Biochemist: The target is acyl carrier protein from Pedobacter steynii: MKKLTETDLMVLDSILEACPTEKVERYLAPGASLADDLGLSRHEINLIGFTVEQELQYRGFPALTDEQILSWEKVQDIIDAVVGITAANSK

The starting nanobody, numbered sequentially, is: QVQLQESGGGLVQPGGSLRLSCAASGSISTIKSTGWYRQPPGKQREWVATIFIGNLTLYADSVKGRFAISRDNAKNTVYLQMNDLKPEDTAVYYCNARLRPGESWGQGTQVTVSS

A model of the two together, with the target as the first chain:
Amino acid sequence: MKKLTETDLMVLDSILEACPTEKVERYLAPGASLADDLGLSRHEINLIGFTVEQELQYRGFPALTDEQILSWEKVQDIIDAVVGITAANSK
Amino acid sequence: QVQLQESGGGLVQPGGSLRLSCAASGSISTIKSTGWYRQPPGKQREWVATIFIGNLTLYADSVKGRFAISRDNAKNTVYLQMNDLKPEDTAVYYCNARLRPGESWGQGTQVTVSS
């Protein structure tokens, strides 16, 4: 299993906050497919995006783009997007 | 604001056990997840375990099968049961709560595993 970072945990928190469904609570992992494993709709994935953006903004980072959110298929894609933002804007 | 108070650290021999507690007070309804981190002497702080709002638990590979994180909602307390302790588990252990938004950290509790 991959070593989990603070970014991984923040993303997992945001997914659970936005979509606390039985499938998410049971199968959430970085390798999980948003649609196939977690059963998330486009609306739910957009809600996750807004939840992640809220946390990023609180921490002083730029928001996600709509294009990034539309591209997500796996939990790892969300993590990679956040890593990219926080690494590029680290103080 | 959320305040976190760790307890349960101490000196223990290899193979021994300790149970850490993290009691939360304040705006506890804002807590999304609670976790444990540790900072070994001279090293960077590293993640140990997290318990999420839906009781999902995740562990660092180095502690899987030896440590167990749990929560008592009536006491607003998260526990870390540490079994089969090894010298490399020696560290200051910190409790962290992720909030809506932000986070809170405890002051830390020392765990020393030495013969």
């Amino acid at each position: 299993m991959k070593k989990l970072t603070e970014t991984d945990l923040m993303v997992l928190d945001s997914i659970l906050e936005a979509c606390p469904t039985e499938k998410v609570e049971r199968y959430l992992a970085p390798g999980a497919s948003l649609a196939d494993d977690l059963g998330l709709s486009r609306h739910e994935i957009n809600l996750i995006g807004f939840t992640v953006e809220q946390e990023l903004q609180y921490r002083g980072f730029p928001a996600l783009t709509d294009e990034q959110i539309l591209s997500w298929e796996k939990v790892q894609d969300i993590i990679d997007a956040v890593v990219g933002i926080t690494a590029a804007n680290s103080k | 604001q959320v305040q976190l108070q760790e307890s349960g650290g101490g000196l223990v021999q290899p193979g021994g056990s300790l149970r850490l507690s993290c009691a939360a007070s304040g705006s506890i309804s804002t807590i999304k997840s609670t976790g444990w981190y540790r900072q070994p002497p001279g090293k960077q702080r590293e993640w140990v375990a997290t318990i999420f709002i839906g009781n999902l638990t995740l562990y660092a590979d180095s502690v899987k099968g030896r440590f167990a994180i749990s929560r008592d909602n009536a006491k607003n307390t998260v526990y870390l049961q540490m079994n089969d302790l090894k010298p490399e588990d020696t560290a200051v252990y910190y409790c962290n709560a992720r909030l809506r938004p932000g986070e809170s950290w405890g002051q830390g509790t020392q765990v020393t595993v030495s013969s």

Structural biologist: All structures and effects here are predictions, and real binding may differ.

Biochemist: Gain, loss or no change from the binder swaps K32Q and L58W?

Structural biologist: A predicted loss. K32 in CDR1 forms salt bridges with target E17 and E55, which neutral glutamine cannot keep. L58 in CDR2 grazes target L4 and L12, where tryptophan may be too bulky. The candidate has no reliable placement, and either swap could be responsible.

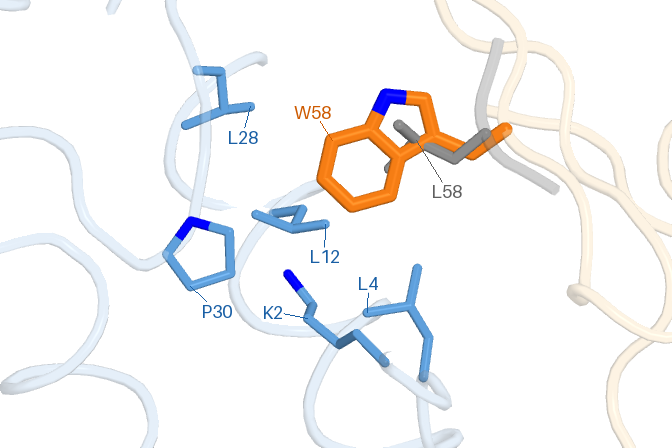
L58W near target L4, L12 and L28, with the old side chain gray, the new one orange and target residues blue. Here and below, any dashes link polar atoms that lie close in one sampled model; the discussion ignores those that don't recur across predictions.

Biochemist: Is G54L with L56N an improvement over the running best?

Structural biologist: No, a predicted step backward, with uncertain docking. In CDR2, G54 skims target E25 and L56 rests against target L28. Polar asparagine may suit that hydrophobic contact poorly.

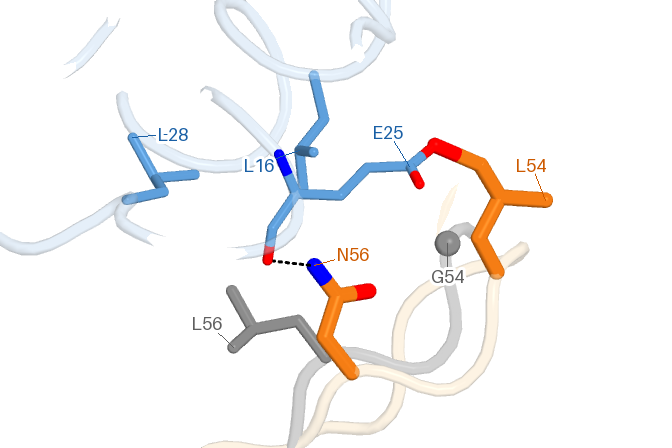
L56N and G54L near target L16, E25 and L28.

Biochemist: What verdict would you give L58F with P101A?

Structural biologist: Unfavorable; modelled binding goes down. Position 58 gains a rigid ring, while CDR3 loses the proline lying against target Y58. No dependable complex emerges to show which matters.

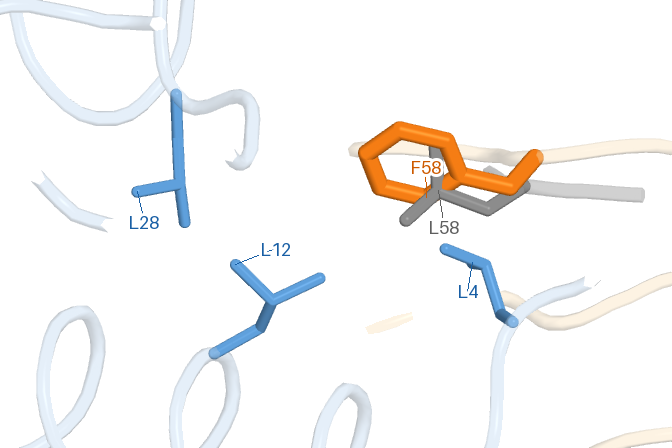
L58F near target L4, L12 and L28.

Biochemist: Do T50V and L58D make this a weaker binder?

Structural biologist: Yes, much weaker in prediction, with no trustworthy pose. Valine removes the hydroxyl from CDR2's T50, beside target L9. Aspartate brings charge toward target L4 and L12, probably a costly thing to bury.

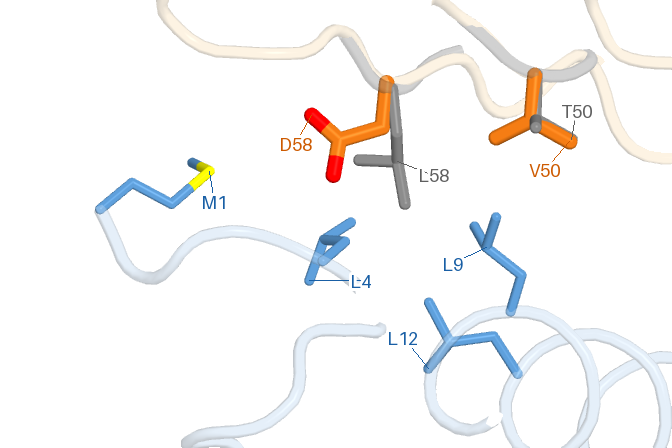
L58D and T50V laid onto the earlier design's pose, near target L4, L9 and L12.

Biochemist: Does T50A leave binding intact?

Structural biologist: No, it impairs predicted binding and leaves the docking uncertain. T50 only brushes target L9, so its contacts hardly explain this.

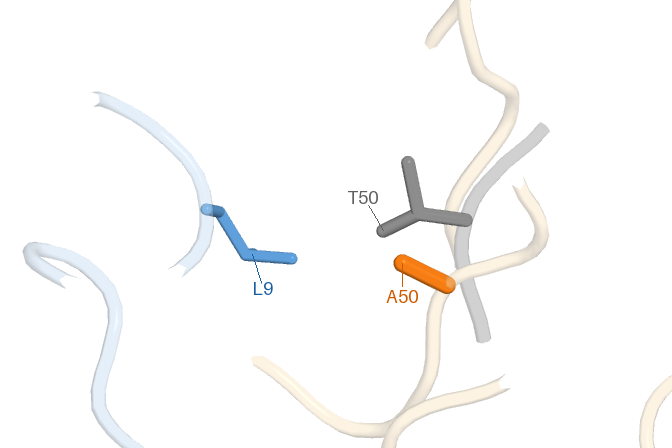
T50A beside target L9.

Biochemist: Would G54R with G102V strengthen the grip?

Structural biologist: No, the expected grip weakens, and no clear pose remains. G54 lies near target E25, and CDR3's G102 near target E55 and Y58. These loops may need glycine's small size or backbone freedom.

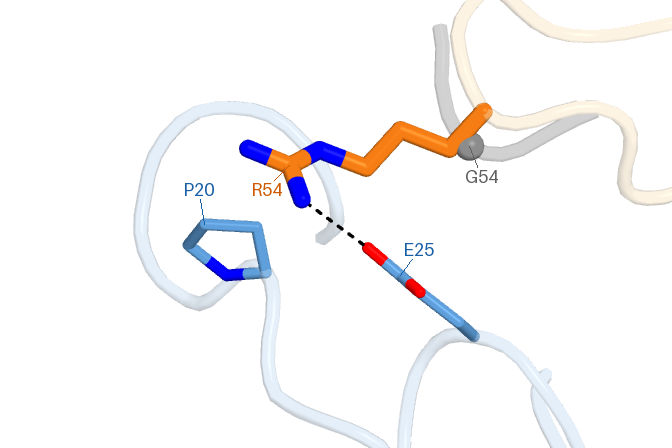
G54R near target P20 and E25.

Biochemist: Gain, loss or no change from P101F and E103S?

Structural biologist: Essentially no predicted change. Phenylalanine leans on target Y58 as proline does, and neither residue at CDR3 position 103 holds a steady contact. Binder R98 gains a salt bridge to target E6 but loses packing against target D13. The starting design remains the running best.

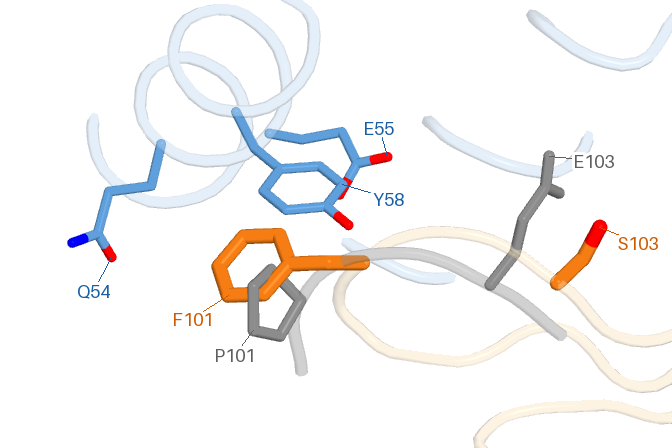
P101F and E103S, with target Q54, E55 and Y58.

Biochemist: Is L56R with G102S an improvement?

Structural biologist: No, a computed step backward, without a convincing pose. Like asparagine, arginine puts a polar group where leucine meets target L28, though losing G102 could also matter.

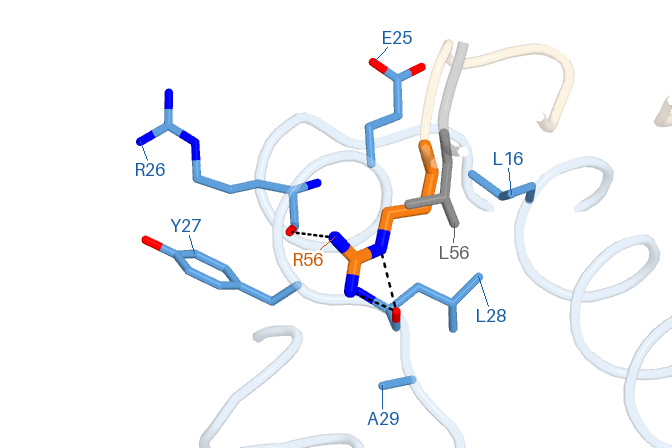
L56R near target E25, R26 and L28.

Biochemist: What is your verdict on P101G?

Structural biologist: Favorable; predicted binding goes up. Proline's contact with target Y58 gives way to a backbone hydrogen bond with target E55, perhaps because glycine frees the loop. Other contacts shift: binder T50, I53 and D61 settle against target L9, L16 and K2 respectively, while K32, W47 and R98 each lose some packing. This becomes the running best.

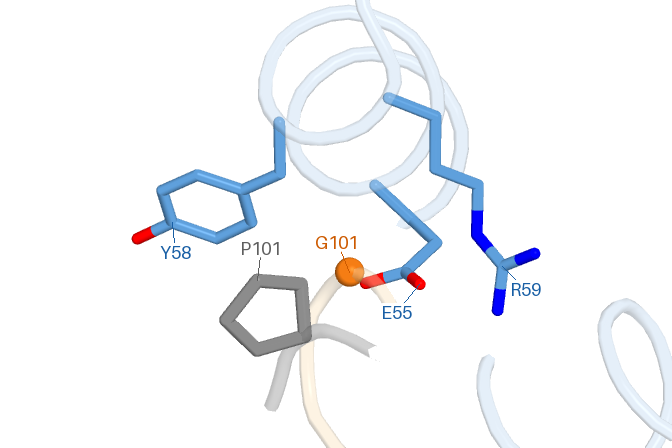
P101G with target E55, Y58 and R59, the old binder laid onto the new pose.

Biochemist: Do F52I and G102L weaken that binder?

Structural biologist: Yes, greatly, in the prediction, and its placement becomes unreliable. CDR2's F52 spans target L12, D13 and L16, a surface that smaller isoleucine may not cover. Leucine at 102 also adds bulk near target E55 and R59.

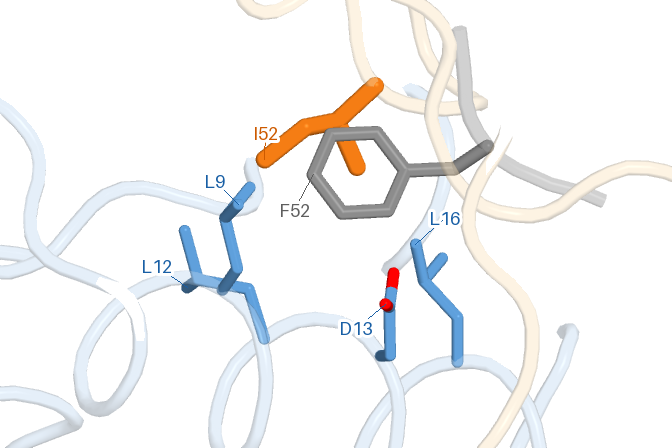
F52I near target L9, L12, D13 and L16.

Biochemist: Do G54H and G101L leave binding intact?

Structural biologist: No, modelled binding suffers badly, with no credible pose. Histidine adds a ring near target E25, and leucine may disfavor the backbone shape that lets G101 bond to target E55.

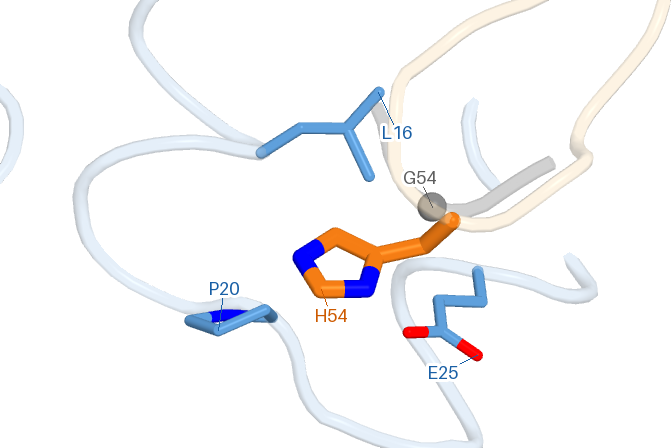
G54H near target L16, P20 and E25.

Biochemist: Would G54F with G102E strengthen the grip?

Structural biologist: No, the predicted grip is far weaker and the docking unresolved. Phenylalanine may crowd the gap by target E25, while glutamate could repel target E55. Every candidate replacing either glycine so far loses ground, though always with a second swap.

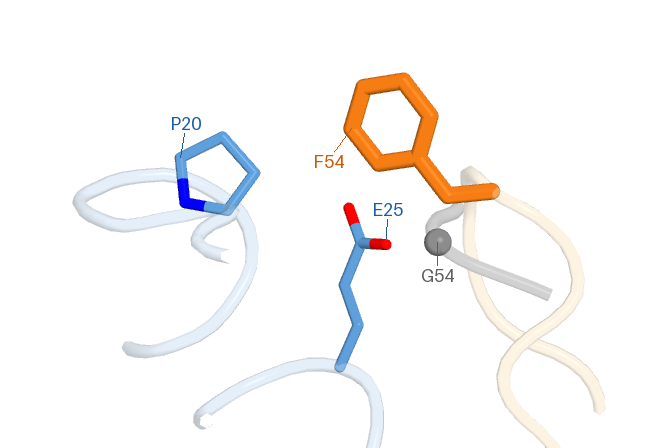
G54F near target P20 and E25.

Biochemist: Gain, loss or no change from R98M and E103S?

Structural biologist: A large predicted gain. R98 in CDR3 forms salt bridges with target E6 and D13, but lies against hydrophobic L9 and M10 and near the target's positive R59. Methionine contacts the first four without that repulsion. Serine at 103 replaces a like-charge approach to target E6 with a hydrogen bond.

The binder's L99 and G102 backbones also bond to target R59, although I53, L58 and D61 lose packing. Relief of both repulsions plausibly helps, but neither swap is isolated. Both carry forward.

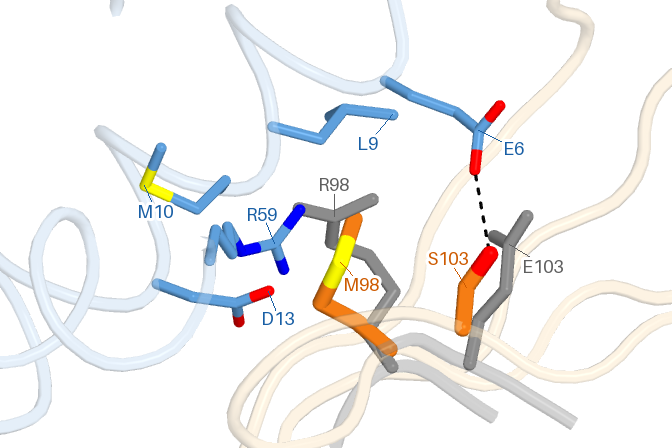
R98M and E103S with target E6, L9, M10, D13 and R59.

Biochemist: Is I53V with N96K an improvement over the running best?

Structural biologist: Yes, a predicted improvement. CDR2 position 53 only grazes target L16 either way, while lysine at 96 in CDR3 turns a faint contact with target E6 into a salt bridge, the likelier contributor. Binder S33 adds a backbone bond to target D13, though L99 loses its bond to target R59. Both swaps stay.

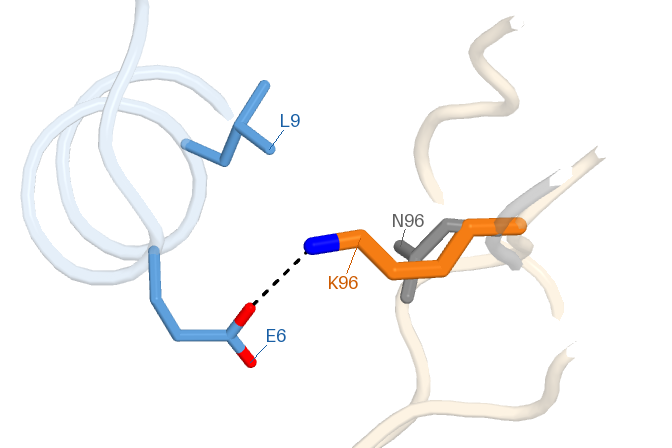
N96K near target E6 and L9.

Biochemist: What verdict would you give S33F with Y59F?

Structural biologist: Strongly unfavorable; computed binding drops. CDR1's S33 hydrogen-bonds to target D13 through both side chain and backbone. Phenylalanine lies against target L9, M10 and D13 but keeps neither bond. At 59 in CDR2, the backbone bond to target M1 disappears, as do M1's contacts with binder W47, L58 and D61. The added hydrophobic contact apparently cannot repay those losses.

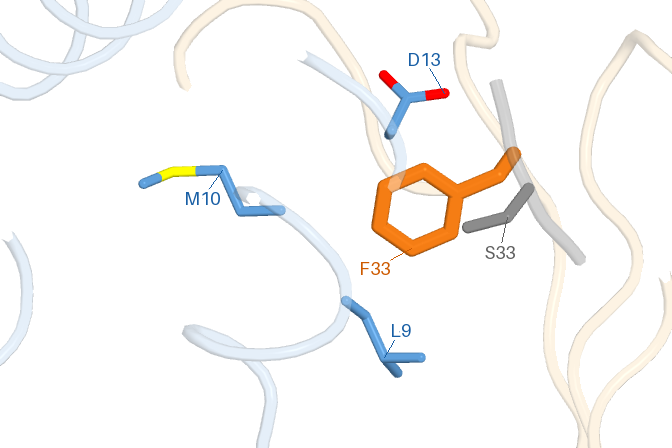
S33F near target L9, M10 and D13.

Biochemist: Do V53T and L58M make this a weaker binder?

Structural biologist: Not weaker; predicted to be stronger, in fact. Threonine skims target L16 just as valine does. Methionine keeps leucine's contacts with target M1 and L4 and adds L12. Its flexible chain may fit where rings or a charge do not, though the gain belongs to the pair. Both are kept.

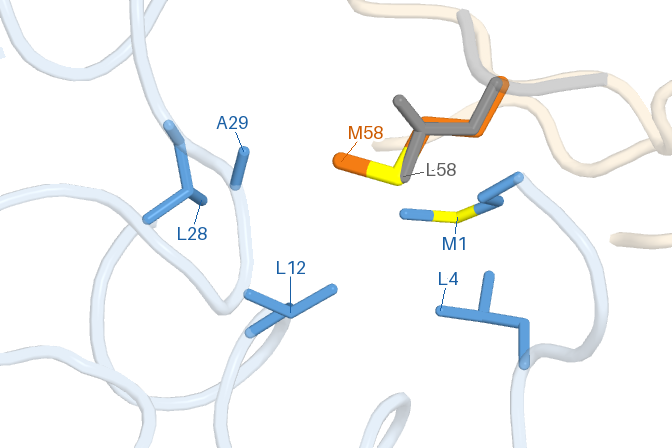
L58M with target M1, L4, L12 and L28.

Biochemist: Which design comes out best overall?

Structural biologist: That last candidate, with a confidently modelled interface and far better predicted binding than the start. It carries I53T, L58M, N96K, R98M, P101G and E103S: QVQLQESGGGLVQPGGSLRLSCAASGSISTIKSTGWYRQPPGKQREWVATIFTGNLTMYADSVKGRFAISRDNAKNTVYLQMNDLKPEDTAVYYCKAMLRGGSSWGQGTQVTVSS

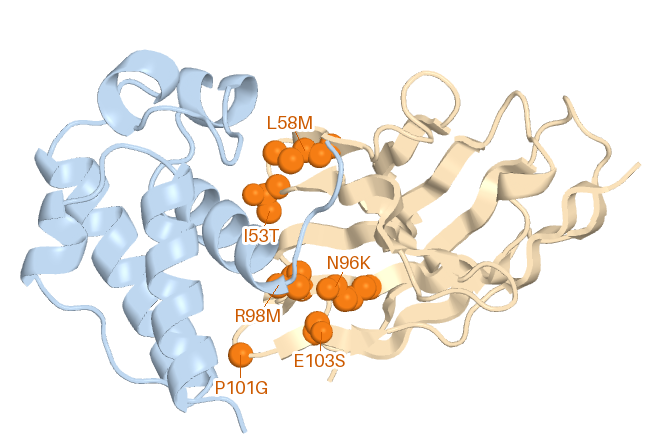
The final complex, target pale blue and binder pale orange, with side chains that differ from the start as orange spheres.

Biochemist: What does this target want from a binder?

Structural biologist: The predictions favor hydrophobic cover for the target's M1, L4, L9, M10, L12, L16 and L28, supplied by binder W47, aromatic F52, L56 and flexible methionines at 58 and 98, with T50 beside L9.

They favor polar partners for the target's acids: binder K32 for E17 and E55, K96 for E6, and small S33 for D13. Binder G101 and G102 offer backbone bonds to target E55 and R59, while binder Y59 and D61 hold target M1.

They argue against like charges near target E6 or R59, and against trimming binder T50 to alanine. More tentatively, since the swaps come in pairs, avoid rings or charge at binder position 58, polar residues at 56, bulk at 33, and replacing F52, G54 or G102.